# Design review: a minibinder against an ester cyclase

The target is an ester cyclase from leotiomyceta.

Target sequence: MRDRMARFIEFINTGDETIGKEVVSESAIFHVPFGSEPLKGLGGYMQILGMMRSAYPDIQWSLEETVVEKDTIVARFNISGTHQGEFFGFPASGRQVRSRAMNIYRFADGKIVEERGLPDIFGMMVQIGAIPVPGPQ

Starting binder sequence: GKEERREEDKKLLLKALRLIKRMIESEKRKFEKDEDKLSKKLEDAVFDLVFEWFSESVMELLKPELTDEELQKAYEEVRN

In silico complex, binder last:
Amino acid sequence: MRDRMARFIEFINTGDETIGKEVVSESAIFHVPFGSEPLKGLGGYMQILGMMRSAYPDIQWSLEETVVEKDTIVARFNISGTHQGEFFGFPASGRQVRSRAMNIYRFADGKIVEERGLPDIFGMMVQIGAIPVPGPQ
Amino acid sequence: GKEERREEDKKLLLKALRLIKRMIESEKRKFEKDEDKLSKKLEDAVFDLVFEWFSESVMELLKPELTDEELQKAYEEVRN
């Protein structure tokens, strides 16, 4: 699974669909944190990458640690990029962003079949200078 | 006075941390309903770390006029 995870990181950092087909199941389910419906398959993941790259064209994911249990891997990432496009309605700030995520991947037959991600979106919003009050009550 | 301001800052911090905890627990319940993919111990460690990350960001956002000790106590109250 670690070799599969390294290949997946190469896929998301390059956007290379050939690599994506090697590591992502056609039936894969990608849950969107705080979103309504999961995205499906390689096309679904390419949609997520496109949204992130529209705001951060140079975005890169760095795998920091993994924990493996059975067919599941928990992966901790560092995320870096430059805020050069609109992000949640906030115009490009030009600021460097360094954030983090915990992602949980389930594997079957050497391919990812499910992902749940927990990105530090508040940390990203603070770094780009977006409105700092997220609405606590 | 100064004590009233600190009490207001503490109340706002606790409200924000409790909101963050509810959001994270909602995501955790979704994960748990998809069949048991992780040991309970590992799952708890993952969501505890994410809560720590979000709490750090809330504290940076709000910049409450509290001591480090008061900040840690508020964090621990909500974490438990």

Nothing here is measured in a lab: every structure and every effect is a computational prediction.

## The helices facing target M102, L118 and F122

The first variant adds L19M and V50L to the starting binder and is predicted to weaken binding. In the parent sequence, V50 on helix 2 rests against target M102 and L118, while L19 on helix 1 has no consistent partner. The variant cannot be placed reliably, so its contacts are unknown. Leucine may be too large for the space valine fills, but the two edits are not separated. Neither is kept.

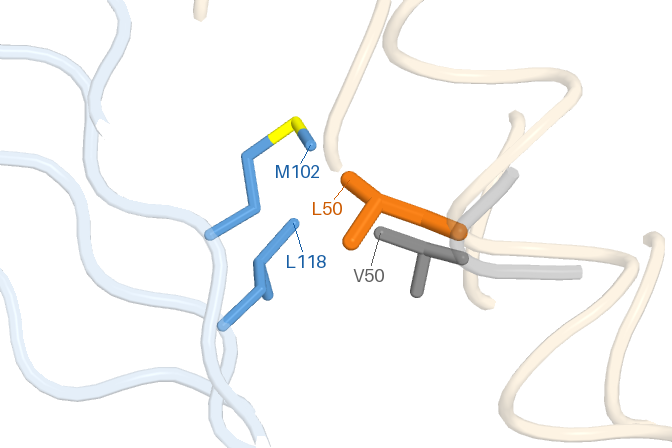
V50L beside target M102 and L118, with the old side chain in gray, the new one in orange and target residues in blue. Only one of the repeated predictions is pictured each time, with dashes for its possible hydrogen bonds; only those that persist from model to model count as bonds in the text.

D34S with F54N gives a large predicted gain. Binder F54 only lies against target D120 and F122; N54 keeps those contacts and adds hydrogen bonds to the backbone of target P119, I121 and F122. A small amide that can both donate and accept hydrogen bonds suits exposed backbone. In the binder's loop, D34 forms a salt bridge with target R116 but sits near the like charge of E114, whereas S34 hardly reaches either. Both edits may contribute, and this variant becomes the parent sequence.

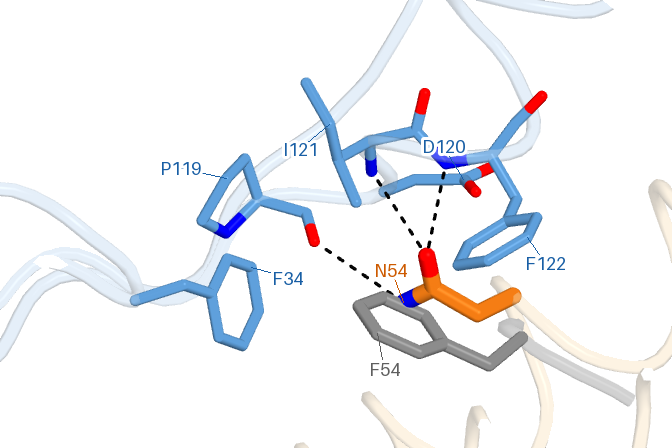
F54N with target F34 and the stretch from P119 to F122.

Pairing M23T with W53D is expected to reduce affinity sharply. Binder W53 spreads across target R76, R100, A101, M102 and D120. Aspartate forms salt bridges with the two arginines but gives up most of that surface. On helix 1, M23 touches target F34 and F122, while the shorter threonine reaches only F34. The new charge pairs apparently cannot repay the combined loss of packing, and the parent sequence stands.

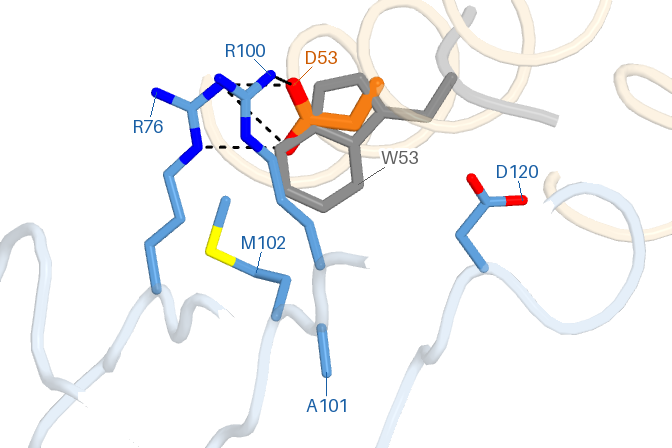
W53D among target R76, R100, A101, M102 and D120.

With S34Y and S57V, the modelled interface deteriorates greatly. Tyrosine reaches target H31 from a position where serine does little. Binder V57 lies against target F122 and V126 but lacks the hydroxyl with which S57 hydrogen bonds to D120, and neighbouring binder V58 loses its contact with F122. The missing hydrogen bond is a plausible cost, though a bulky residue in the loop could also be responsible. Both edits are dropped.

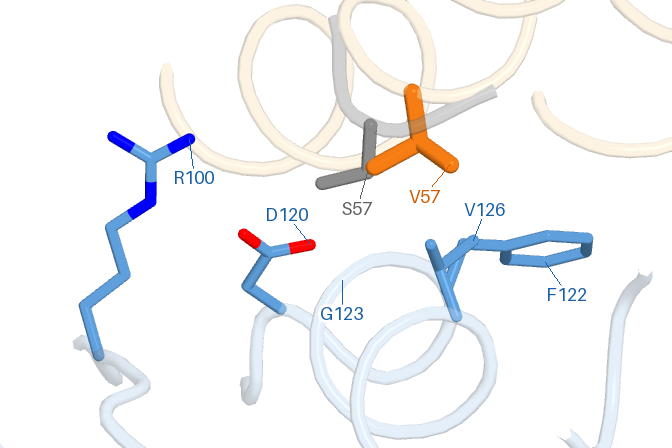
S57V near target D120, F122 and V126.

E27M and K30E together bring a predicted loss. Binder E27 hydrogen bonds to the backbone of target F34, touches F34 and L118, and forms a salt bridge with R116; methionine retains only the L118 contact. Binder K30 hydrogen bonds to the backbone of target G35, while E30 merely grazes R116. Helix 1 probably suffers from losing these polar attachments, and the parent sequence is unchanged.

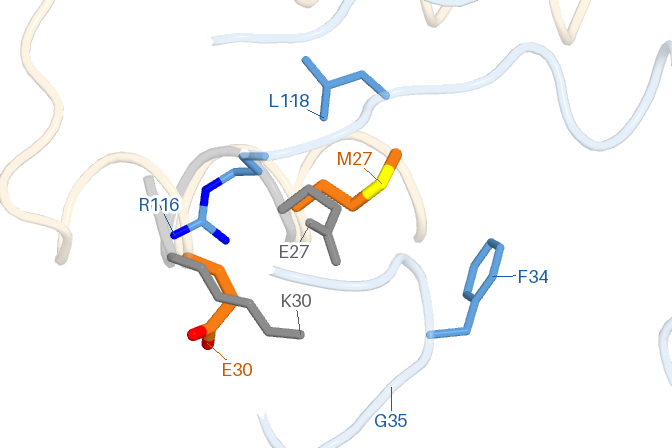
E27M and K30E with target F34, G35, R116 and L118.

## The target backbone around P119 and F34

On its own, N54Y is predicted to weaken binding substantially. Tyrosine touches target F34, P119, D120 and F122 and still hydrogen bonds to the P119 backbone, but the bonds to I121 and F122 disappear. Binder K30, V46 and V58 lose contacts too. Because this edit is isolated, it suggests that a compact polar fit is worth more here than added aromatic surface. N54 stays.

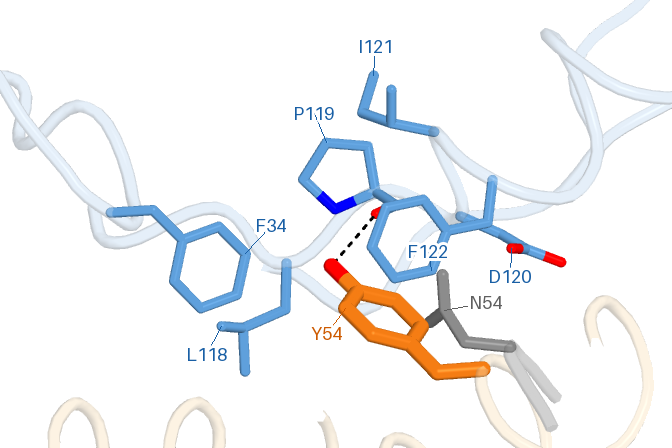
N54Y beside target F34 and residues L118 to F122.

A variant carrying N54I and S57I shows a large predicted loss, and no trustworthy bound arrangement emerges. In the parent sequence, these binder residues hydrogen bond to the target backbone around I121 and to D120, respectively. Isoleucine side chains can do neither, so they would likely cover polar groups without satisfying them. The edits are not carried forward.

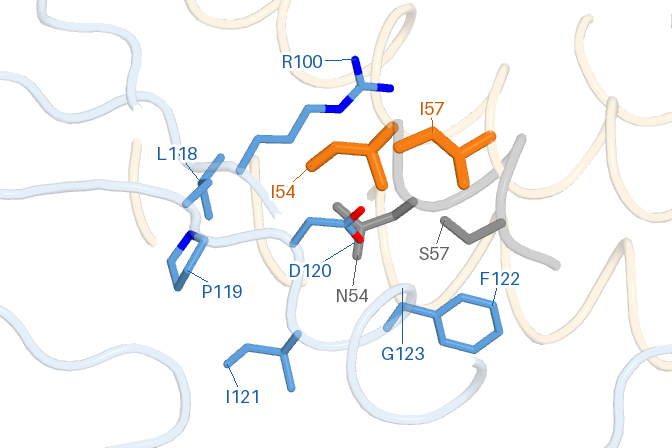
N54I and S57I near target P119, D120, I121 and F122.

F31G combined with N54Q is expected to reduce affinity greatly, leaving the binder's placement uncertain. Glycine removes the ring that binder F31 sets against target I104 and R116, and it also tends to destabilize helices. Glutamine preserves the amide at position 54, but its extra carbon may carry that group past its backbone partners. Either edit could account for the result, and both are discarded.

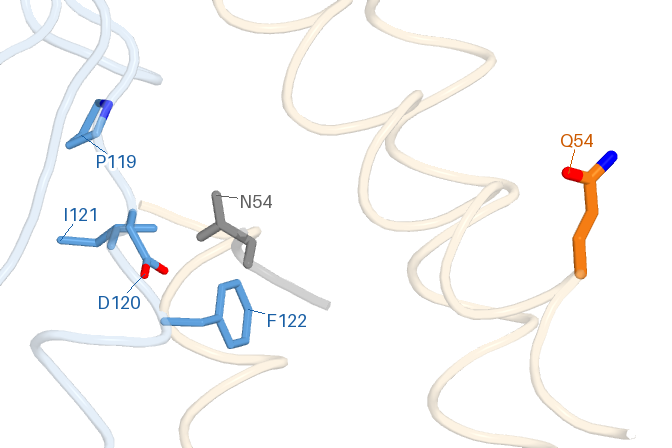
N54Q, with the variant laid onto the parent's pose, beside target P119, D120, I121 and F122.

The modelled interface deteriorates severely under E27R and L62R. There is no dependable structure of this complex, so only the old contacts offer clues. Arginine at binder position 27 would put a positive charge where glutamate pairs with target R116, and R62 would replace a leucine that rests on target P134. Repulsion from R116 is a reasonable but unisolated explanation. The parent sequence is retained.

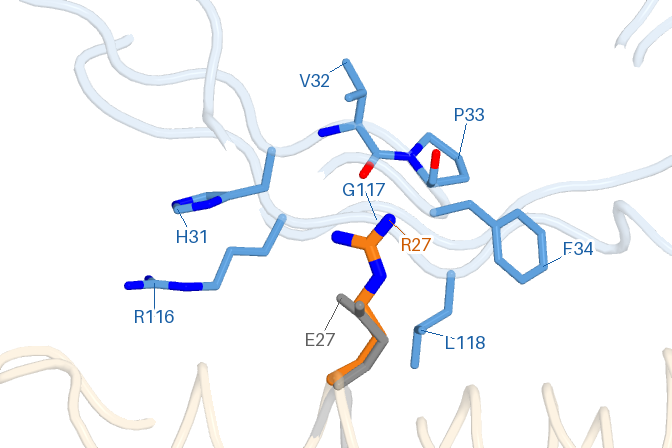
E27R with target residues including H31, F34, R116 and L118.

## Around target P134, G35 and R116

E65F alone leaves predicted affinity about the same. Binder E65 only brushes target P134, and phenylalanine makes fuller contact, as aromatic rings often do with proline. Meanwhile, binder S57 trades its D120 hydrogen bond and F122 contact for target V126, and binder L61 exchanges target I131 for P134. These shifts may cancel out. The edit is not adopted here.

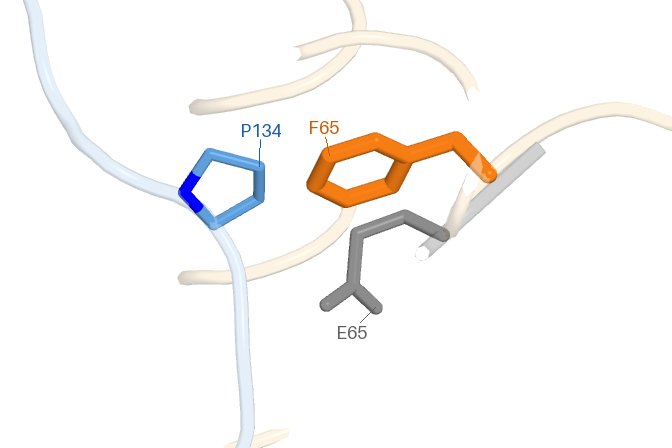
E65F beside target P134, with the old binder laid onto the new pose.

R5I makes no appreciable difference to the modelled interface. Neither arginine nor isoleucine holds a steady target contact from this position early in helix 1, which fits the outcome. Binder S57 loses its contact with target F122, with no evident link to the edit. R5 remains.

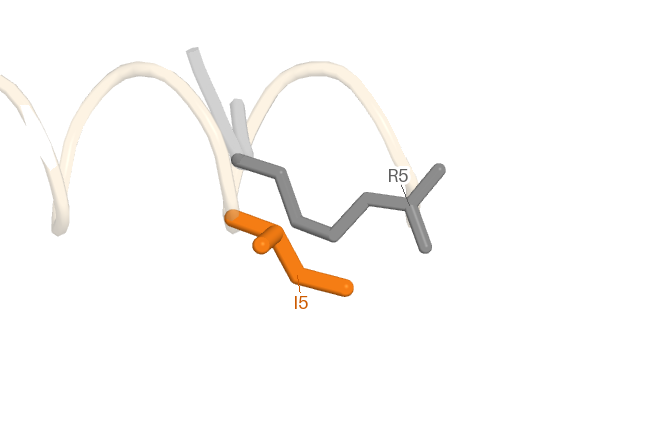
R5I on the binder, with no target residue close enough to be drawn.

Predicted binding also holds steady with K30A. Alanine gives up the lysine's hydrogen bond to the backbone of target G35 and scarcely reaches R116, while binder F47 picks up target I104. The G35 bond therefore looks dispensable. That points toward E27M in the earlier E27M and K30E loss, although glutamate at position 30 need not behave like alanine. The parent sequence keeps K30.

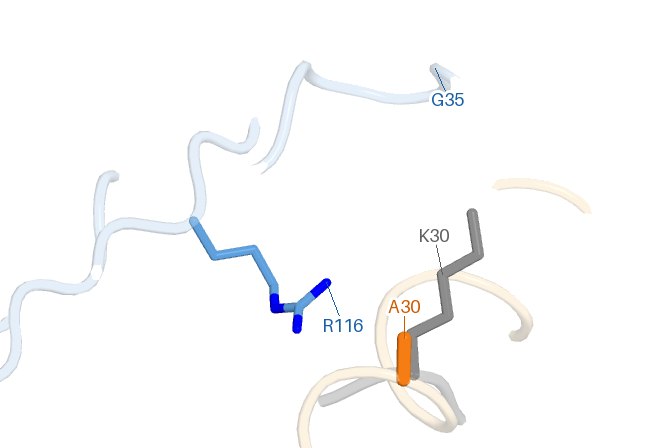
K30A with target G35 and R116.

## The target's strands and the binder's connecting loop

Introducing F31D and N54E produces a large predicted loss, with no reliable docking. Aspartate removes the aromatic contact with target I104 and R116. Glutamate at binder position 54 is longer than asparagine, cannot normally donate a side-chain hydrogen bond, and would bring negative charge close to target D120. Each is a credible cause, and neither edit is kept.

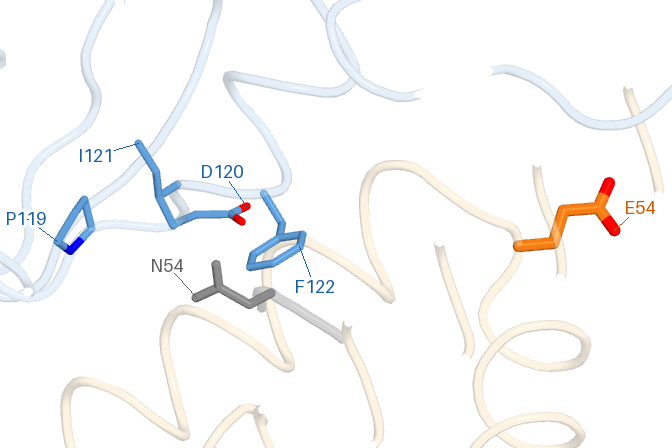
N54E, with the variant laid onto the parent's pose, next to target P119 through F122.

L42S plus F47M is predicted to weaken binding markedly. Binder L42 covers target V67, E69 and V74, and serine replaces that coverage with a hydrogen bond to E69. M47 still touches target L118, as F47 does. The salt bridges from binder E27 to target R116 and from binder D36 to target R106 also vanish. Uncovering the two valines seems a likely cost, though F47M may share the blame. The parent sequence stands.

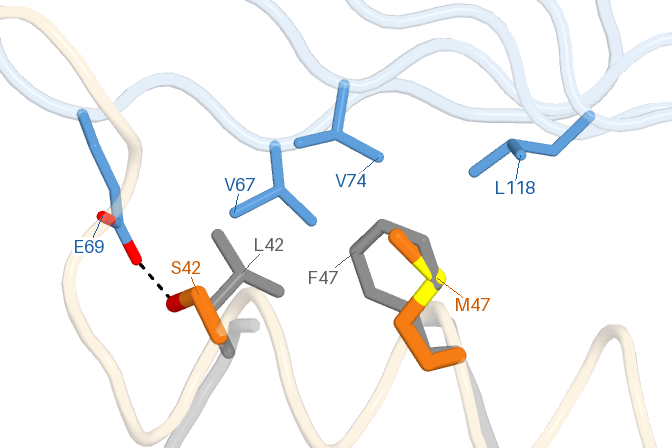
L42S and F47M with target V67, E69, V74 and L118.

The single edit D36M is expected to enhance affinity. In the binder's loop, D36 forms a salt bridge with target R106 but lies close to negatively charged E114. Methionine instead settles across target I104, Y105, R106 and E114. A flexible, uncharged side chain can use the nonpolar parts of these residues without repelling E114, which seems to outweigh the lost salt bridge. D36M joins the parent sequence.

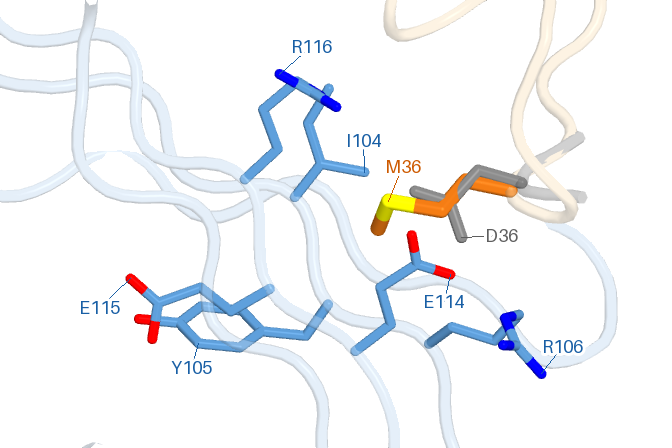
D36M against target I104 to R106 and E114 to R116.

For L42K with E56I, the result is a predicted loss. Binder K42 keeps the contact with target V67 and forms a salt bridge with E69, but it leaves V74, and binder S39 loses a hydrogen bond to E69. I56 gives up the glutamate's salt bridge with target R100 and finds no lasting replacement. As with L42S, a polar link to E69 may be a poor trade for leucine's packing, but a second edit again clouds the cause. Both are dropped.

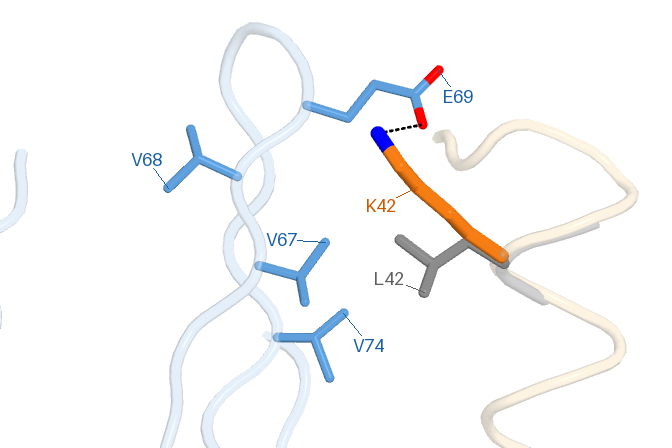
L42K beside target V67, V68, E69 and V74.

## The target's C-terminal tail

With D9A and E65F together, the modelled interface improves. Binder D9 only skims target P134, whereas A9 sits against it, and binder R5 and E8 now touch it too. F65 contacts target V133 and P134 where E65 has no steady partner, although binder L62 lets go of P134. Since E65F is neutral on an earlier parent, the small alanine may be what lets the tail lie between the two helices. D9A is never tried alone, however, so the gain belongs to the pair, and both are kept.

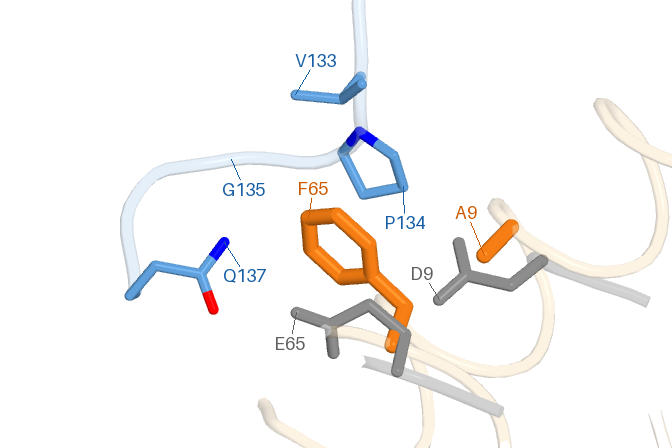
D9A and E65F with target V133, P134, G135 and Q137.

## The whole interface

The best design carries D9A, D34S, D36M, F54N and E65F. Its interface is confidently modelled and represents a large predicted gain over the start.

Final binder sequence: GKEERREEAKKLLLKALRLIKRMIESEKRKFEKSEMKLSKKLEDAVFDLVFEWNSESVMELLKPFLTDEELQKAYEEVRN

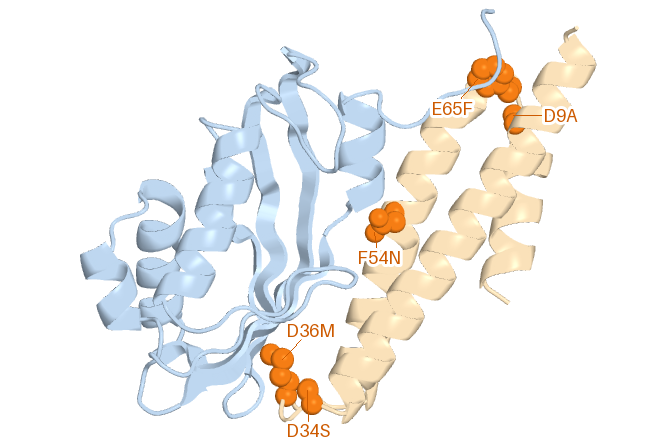
The final complex, with the target in pale blue, the binder in pale orange and side chains that differ from the start as orange spheres.

The predictions favor broad nonpolar coverage of the target's strands. On helix 2, binder L42 covers target V67 and V74, binder V46, F47 and V50 span target V74, M102 and L118, and binder W53 lies across the patch around target R76 and R100. Binder F31 and M36 cover target I104 and its charged neighbours, with uncharged methionine preferred to aspartate at position 36. At the target's tail, a small residue at binder position 9 is favored together with an aromatic one at 65.

They also favor a few well-placed polar groups. The best supported is binder N54, whose short amide meets the backbone of target P119, I121 and F122. Every variant that replaces it fares far worse, although only tyrosine is tried alone. Paired edits give more tentative support for keeping binder E27 against target F34 and R116, S57 against target D120, and E56 against target R100. Binder positions 5 and 30 tolerate isoleucine and alanine, respectively, in the parent where they are tried.

On these predictions, the thing most clearly worth avoiding is an aromatic ring at binder position 54. With less certainty about each individual edit, they also argue against enlarging V50, removing or reversing the charge of E27, stripping the ring from F31, and exchanging the packing of L42 or W53 for a new hydrogen bond or salt bridge.